Scientist: The target is the Thoeris protein ThsB, a TIR-like domain-containing protein.

Target sequence: MSKGSKNVFISHIHEDDAGLADLKNLLKSKGMEVRDGSINSDKPNNAKSPDYIKSQILAPRIDWASTLIVYITPETKNSEWVTWEIERAREKGKTIVGVWEQGSNGCEVPEALDEYGDAIVGWNADRIIDAINGEYERFEDPKGQPLPPRAIRRHPCA

Starting binder: SLKKIIIKEKLEELERLVDENLNKAVKIFKENINFETFQDFIMTFFDLTSFFLELIMVAYGDPELKEEYKKIIEVFDYMYKRYKEVVEIYQ

Predicted complex (target, then binder):
């Protein structure tokens, strides 16, 4: 079933650029073409990035998108850029969808995604499309099984 | 230095692309204001600001590249003004 065209921002670490092409092809195979505003070159790490890059480069892209997609790999939780992008998307009322990389065995997700995300889904085109469209709002592991509720999985303590 | 020469050459390339591609996309948008020409402009702007980001990442914080950094920022300021212009028209 055709799922339409969407303006997206795919929040990811630079090592995952090839995986982004695979994700876009997966969505296209089920009829969703995305206009991807994500940065395809190396993103600055937090030690090299002036604050103006956030306000002048990333913000226009996230503000233009209807959906922030967080591409989840083991290193994603360590990216202050991914965290900032999620927080910006939350501030601007964007749909926030986490997608496990193909073949993932699971890993810790960014805390901002766990807190602010609308869905976390596995490598399944129909499920990802439903989440992008706001029609699926559950957190799954990479195999499509429910993740435990946030309050059960972790408790903020020293 | 070789790094400085390379950055200067890439900056000249960015300036050429802004003049040829971004200004063309603005012209096309103004001649036919619609969703598709707006998105085409936006994608051009994103492509060029990605190129800008590559340059600024090399120049940022390098004392030998202070003048290049300043010029790179000036090119971005121009691109951003065109972006604001297009967004204001489309709204």
């Amino acid at each position: 079933m055709s799922k339409g065209s969407k303006n997206v921002f795919i929040s990811h670490i630079h090592e995952d650029d090839a995986g982004l092409a695979d994700l876009k092809n997966l969505l296209k195979s089920k009829g969703m073409e995305v206009r991807d505003g994500s940065i395809n070159s190396d993103k600055p790490n937090n030690a090299k990035s002036p604050d103006y890059i956030k306000s002048q480069i990333l913000a226009p892209r996230i503000d233009w998108a209807s959906t922030l997609i967080v591409y989840i790999t083991p290193e994603t939780k360590n990216s202050e850029w991914v965290t900032w992008e999620i927080e910006r998307a939350r501030e601007k009322g964007k749909t926030i969808v986490g997608v496990w990389e193909q073949g993932s065995n699971g890993c810790e997700v960014p805390e901002a995604l766990d807190e602010y995300g609308d869905a976390i889904v596995g490598w399944n085109a129909d499920r990802i499309i439903d989440a992008i469209n706001g029609e699926y709002e559950r957190f799954e592991d990479p195999k499509g099984q429910p993740l435990p509720p946030r309050a059960i999985r972790r408790h903020p303590c020293a | 230095s070789l790094k400085k020469i390379i950055i200067k050459e890439k900056l000249e390339e960015l300036e050429r692309l802004v003049d040829e591609n971004l200004n063309k996309a603005v012209k096309i948008f103004k001649e036919n204001i619609n969703f598709e020409t707006f998105q085409d402009f936006i994608m051009t702007f994103f492509d060029l600001t990605s190129f800008f980001l590559e340059l600024i990442m090399v120049a940022y914080g390098d004392p030998e590249l202070k003048e290049e950094y300043k010029k790179i920022i000036e090119v971005f300021d121009y691109m951003y003004k065109r972006y604001k212009e297009v967004v204001e028209i489309y709204q």

The structures and binding effects discussed here, however plausible, are computed rather than measured.

Binder Phe46 rests against target Gly37, Arg61 and Trp64, with a backbone hydrogen bond to Arg61. Does Phe46→Tyr bring stronger binding than the start?

Colleague: No, predicted binding weakens sharply, and no reliable pose emerges. The site may have no room for the added hydroxyl.

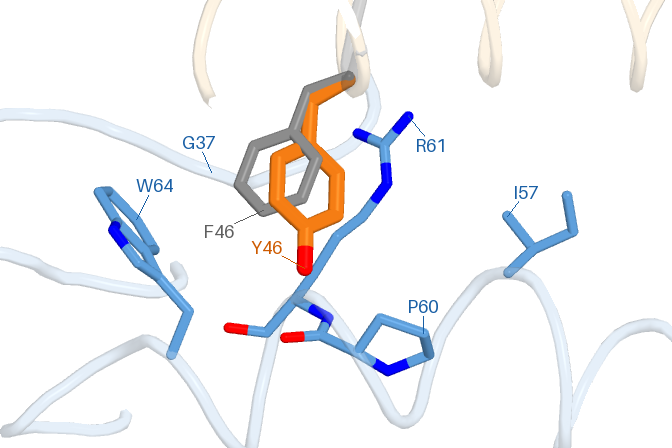
Phe46→Tyr overlaid on the starting pose, with the old side chain gray, the new one orange, and target residues including Gly37, Arg61 and Trp64 blue. Dashes in these pictures mark polar contacts in a single prediction; some don't hold up in repeat predictions, and the text doesn't count them.

Scientist: Binder Leu53 touches target Ile39 and Ile53. Before I order Leu53→Ile, does it hurt binding?

Colleague: No, it's predicted to be essentially neutral. It keeps target Ile39 and trades target Ile53 for Ile57, probably an even hydrophobic exchange.

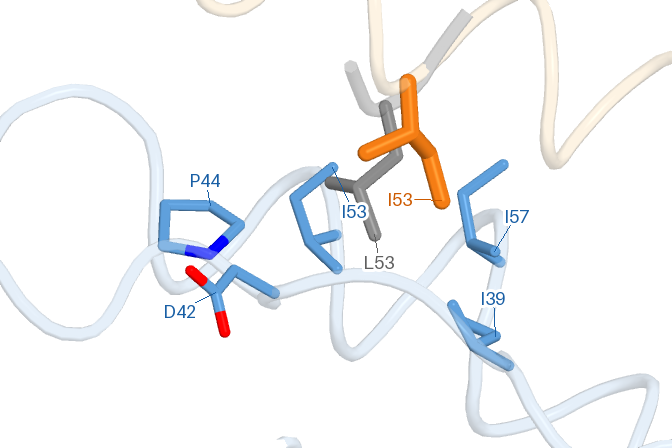
Leu53→Ile beside target Ile39, Ile53 and Ile57.

Scientist: Binder Glu36 forms a salt bridge with target Arg35. What does Glu36→Leu do to affinity?

Colleague: It leaves predicted affinity about unchanged. Leucine makes no lasting target contact, so the bridge seems to contribute little.

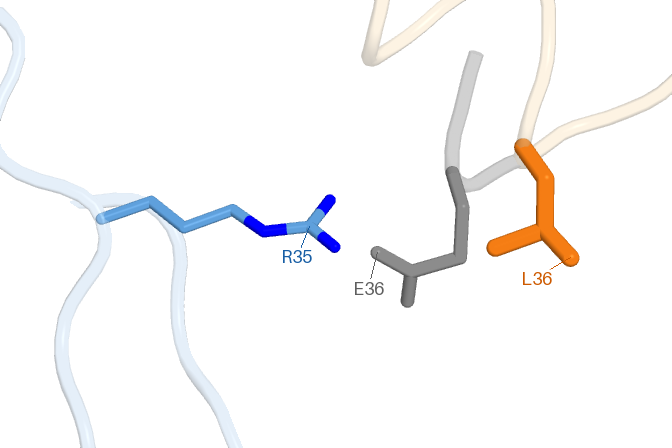
Glu36→Leu with target Arg35.

Scientist: Does combining Glu36→Phe, Phe46→Tyr, Phe52→Tyr and Glu54→Arg leave affinity intact? Binder Phe52 lies against target Ile57, while Glu54 grazes target Ser41.

Colleague: No, predicted affinity drops steeply, with no dependable pose. Phe46→Tyr alone does the same and could account for it, leaving the other mutations unjudged.

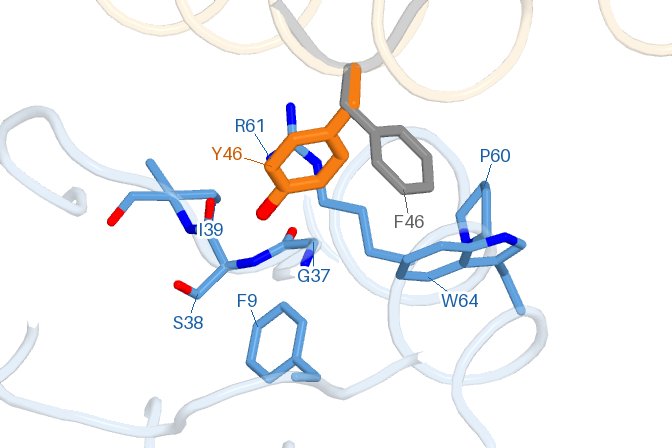
Phe46→Tyr from the combined design, overlaid on the starting pose near target Gly37, Arg61 and Trp64.

Scientist: Is Phe46→Arg, replacing the ring beside target Arg61 and Trp64, harmful or helpful?

Colleague: Very harmful, the predictions suggest. The binder's placement becomes uncertain, perhaps because a positive charge suits neither hydrophobic packing nor a neighboring arginine.

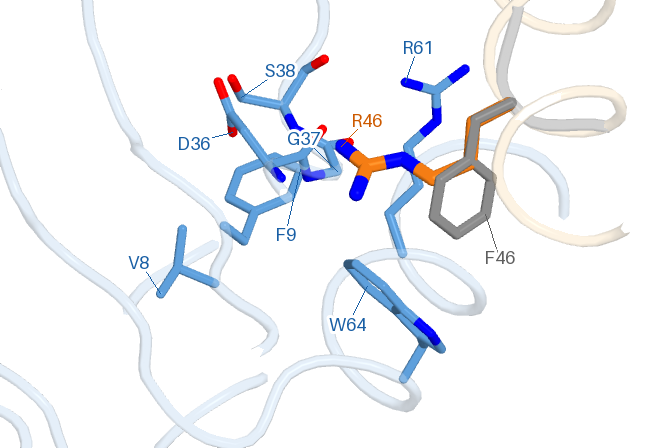
Phe46→Arg overlaid on the starting pose near target Asp36, Arg61 and Trp64.

Scientist: Does Phe46→Leu, at that same site, strengthen binding?

Colleague: No, modelled binding is much weaker, again without a trustworthy pose. Being hydrophobic seems insufficient here; phenylalanine's size and flat shape probably matter.

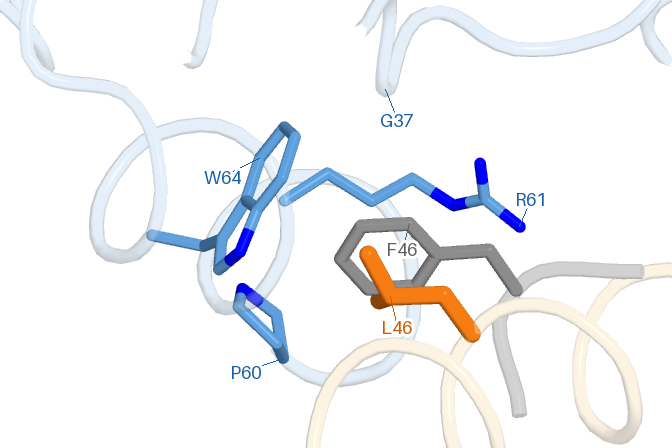
Phe46→Leu with target Gly37, Pro60, Arg61 and Trp64.

Scientist: Before Glu36→Gln goes on the order sheet, does removing the charge facing target Arg35 hurt?

Colleague: No, it's expected to be roughly neutral. Glutamine only brushes Arg35, another sign that the salt bridge is dispensable. The start remains the baseline.

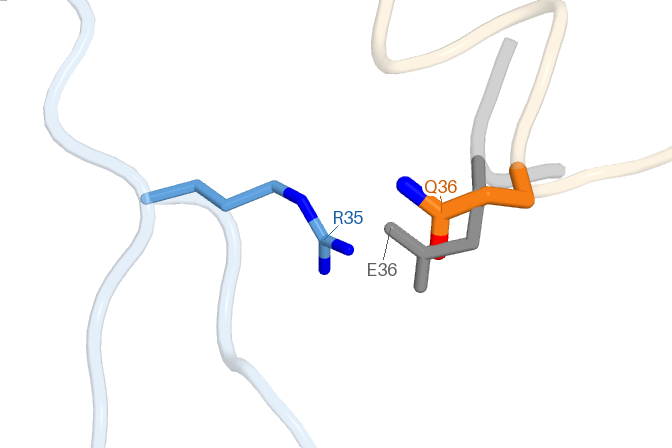
Glu36→Gln with target Arg35.

Scientist: Binder Ile42, on the second helix, leans on target Trp64. Tell me what Ile42→Met does to affinity.

Colleague: It raises predicted affinity greatly, and this design becomes the baseline. Methionine also touches Trp64, and its flexible, unbranched chain may fit the ring better. Binder Gln39 gains a hydrogen bond to target Asn7, but that also appears in neutral designs, so it is an unlikely explanation.

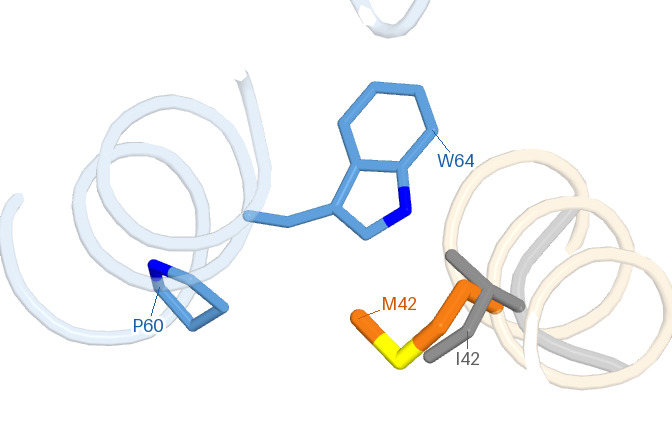
Ile42→Met beside target Pro60 and Trp64.

Scientist: On the binder's third helix, Phe76 contacts target Tyr52, Gln56 and Ile57. Does Phe76→Gly leave affinity intact?

Colleague: Predicted affinity actually increases, so the mutation joins the baseline. Glycine hardly reaches target Tyr52, but binder Asp77 now hydrogen-bonds to that residue. Binder Leu53 also gains contact with target Ile53, while binder Met57 loses target Lys43. Removing the ring may let its neighbors settle more favorably.

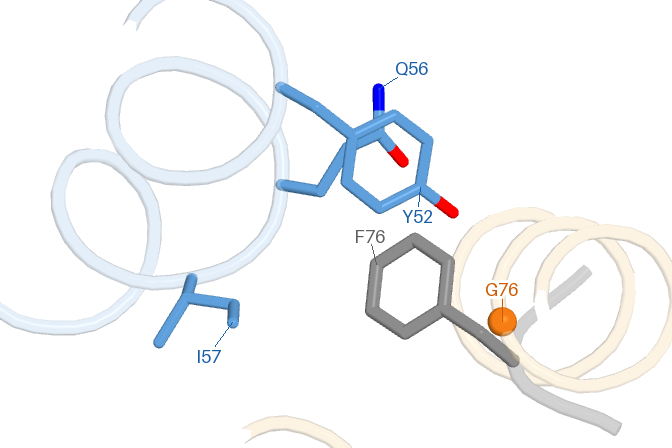
Phe76→Gly with target Tyr52, Gln56 and Ile57.

Scientist: Consider Glu36→Trp, Phe52→Ile, Leu53→Met and Asp77→Ala together. Binder Glu36 pairs with target Arg35, Phe52 touches target Tyr52 and Ile57, Leu53 meets target Ile39, Ile53 and Ile57, and Asp77 bonds to target Tyr52. Harmful or helpful?

Colleague: Severely harmful, by prediction, and no convincing pose remains. Changing two partners of target Tyr52 might contribute, but no single mutation can take the blame.

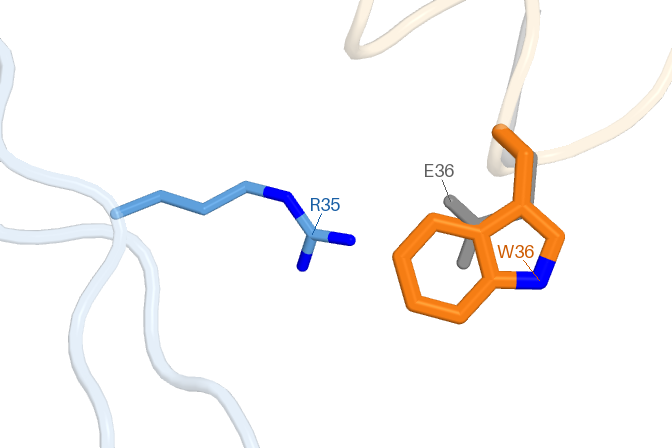
Glu36→Trp from the combined design, overlaid on the baseline pose near target Arg35.

Scientist: Binder Phe35 touches target Arg35, Phe52 meets target Tyr52 and Ile57, and Tyr83 rests on target Pro60. In a binder loop, Tyr60 lies against target Lys48 and hydrogen-bonds to its backbone. Do Phe35→Glu, Phe52→Gln, Tyr60→Asn and Tyr83→Met together give stronger binding than the baseline?

Colleague: Yes, stronger binding is predicted, and all four carry forward. Glu35 only skims target Arg35, Gln52 hydrogen-bonds to target Tyr52, Asn60 bonds to target Asn46 and Ser49, and Met83 keeps target Pro60. Binder Ile56, Met57 and Tyr69 pick up target Tyr52, Lys43 and Ser49, respectively, although binder Gln39 loses its bond to target Asn7 and binder Asp77 its bonds to target Tyr52. Smaller polar side chains may suit the target's loop and its surroundings, but the individual effects can't be separated.

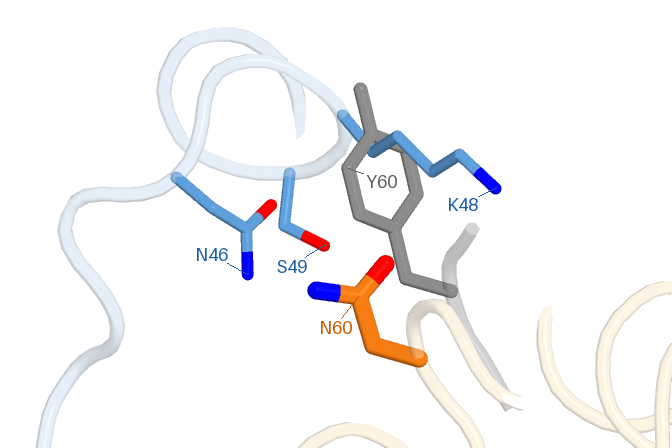
Tyr60→Asn with target Asn46, Lys48 and Ser49.

Scientist: Binder Leu53 still sits among target Ile39, Ile53 and Ile57. Before I order Leu53→Trp, would binding suffer?

Colleague: No, the computed effect is essentially neutral. Tryptophan keeps those partners, adds target Lys43, Pro44 and Leu58, and hydrogen-bonds to the backbone of target Asp42. The cost of accommodating its bulk may cancel those gains.

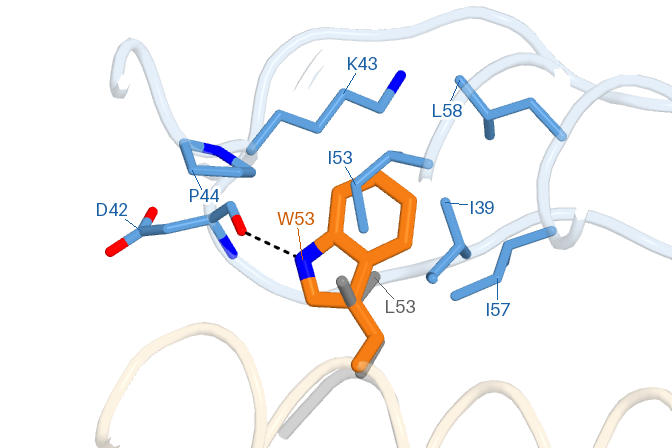
Leu53→Trp among target Ile39, Asp42, Lys43, Pro44, Ile53, Ile57 and Leu58.

Scientist: Against those same target isoleucines, what does Leu53→Met do to affinity?

Colleague: It leaves modelled affinity much the same. Methionine retains them and adds target Lys43, so leucine probably already supplies the useful packing.

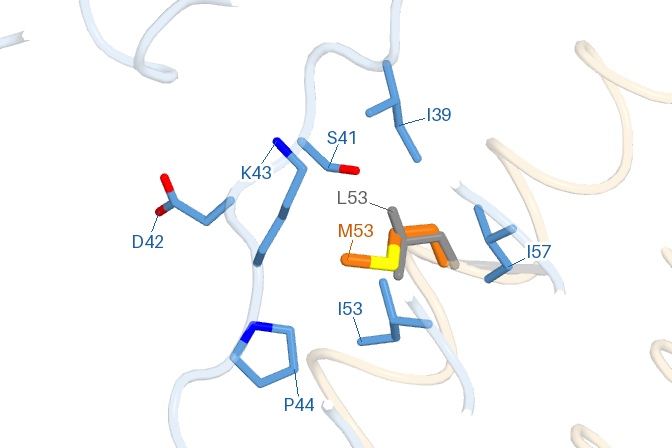
Leu53→Met with target Ile39, Lys43, Ile53 and Ile57.

Scientist: Binder Tyr69 hydrogen-bonds to target Ser49. Does Tyr69→Phe leave affinity intact?

Colleague: Yes, predicted affinity holds. Without the hydroxyl, only a glancing contact remains. That bond may be worth little because water can satisfy the same groups.

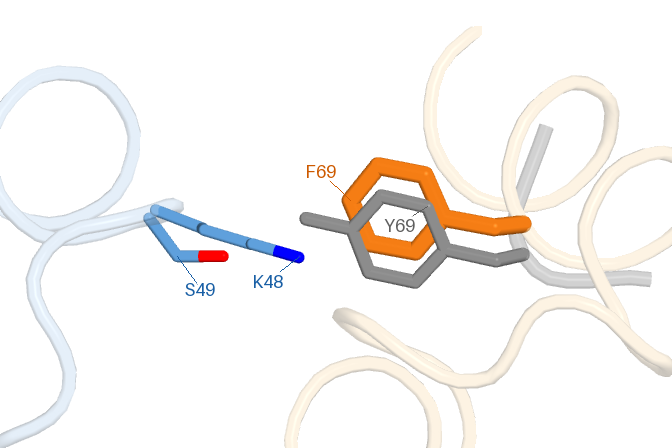
Tyr69→Phe near target Lys48 and Ser49.

Scientist: Binder Ile73 presses against target Tyr52. Is Ile73→Val harmful or helpful?

Colleague: Neither, according to the predictions. Valine still reaches the tyrosine, so the extra carbon seems unnecessary.

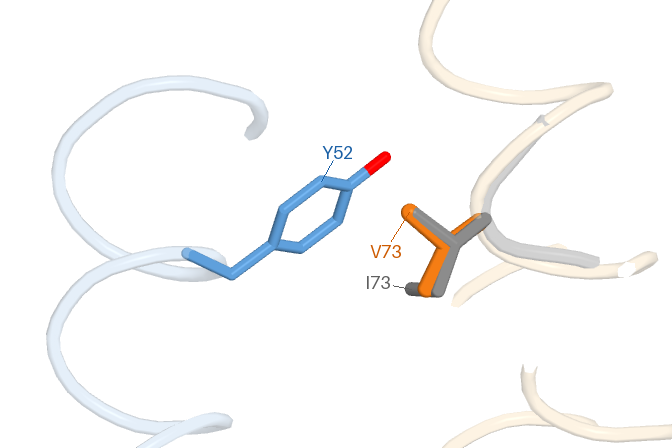
Ile73→Val beside target Tyr52.

Scientist: Binder Tyr80 contacts target Gln56 and Pro60. Does Tyr80→His give stronger binding?

Colleague: No, predicted binding about matches the baseline. Histidine hydrogen-bonds to the side chain and backbone of target Gln56 but loses Pro60, and some packing disappears along the binder's second helix. The gains and losses plausibly balance.

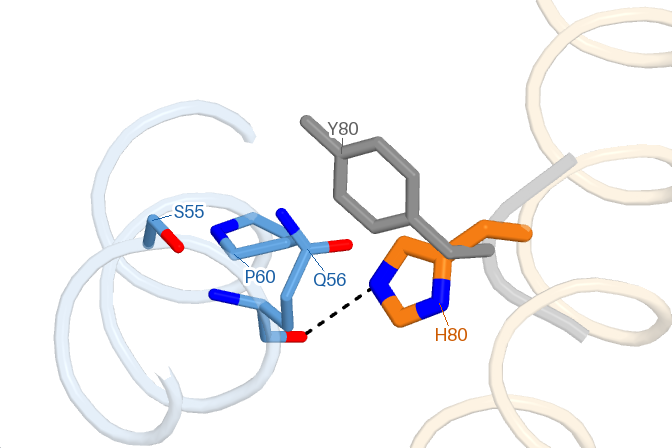
Tyr80→His with target Ser55, Gln56 and Pro60.

Scientist: Which design ranks best overall?

Colleague: The one carrying Phe35→Glu, Ile42→Met, Phe52→Gln, Tyr60→Asn, Phe76→Gly and Tyr83→Met. It has a confidently modelled interface and is predicted to bind far better than the start.

Its sequence: SLKKIIIKEKLEELERLVDENLNKAVKIFKENINEETFQDFMMTFFDLTSFQLELIMVANGDPELKEEYKKIIEVGDYMYKRMKEVVEIYQ

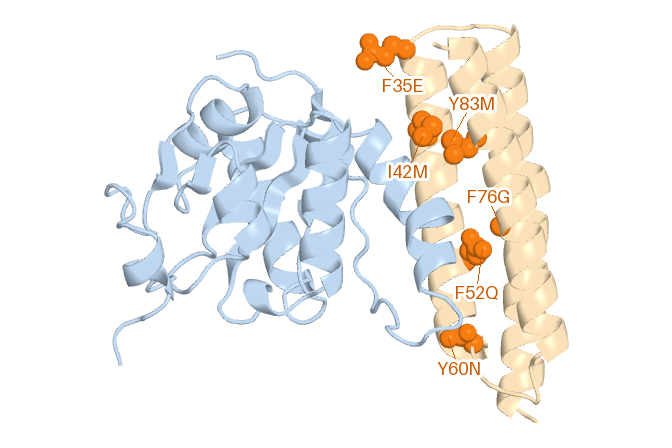
The whole final complex, with the target pale blue, the binder pale orange, and side chains that differ from the start as orange spheres.

Scientist: So what does this target want from a binder?

Colleague: The predictions favor well-fitted hydrophobic side chains around target Trp64 and Arg61, above all phenylalanine at binder position 46 and methionine at 42. Nearby, binder Gln39 and Met43 engage Trp64, and binder Thr49 and Ser50 hydrogen-bond to Arg61, though no mutation tests their importance. The target's isoleucine patch accepts leucine, isoleucine, methionine or tryptophan at binder position 53.

They also favor glycine over phenylalanine at binder position 76 and, as a group, Glu35, Gln52, Asn60 and Met83, which bring hydrogen bonds to target Tyr52, Asn46 and Ser49. Binder positions 36, 69, 73 and 80 tolerate the single mutations tried. The predictions argue against replacing Phe46, against combining Trp36, Ile52, Met53 and Ala77 in the binder, and against assuming that more contacts mean tighter binding.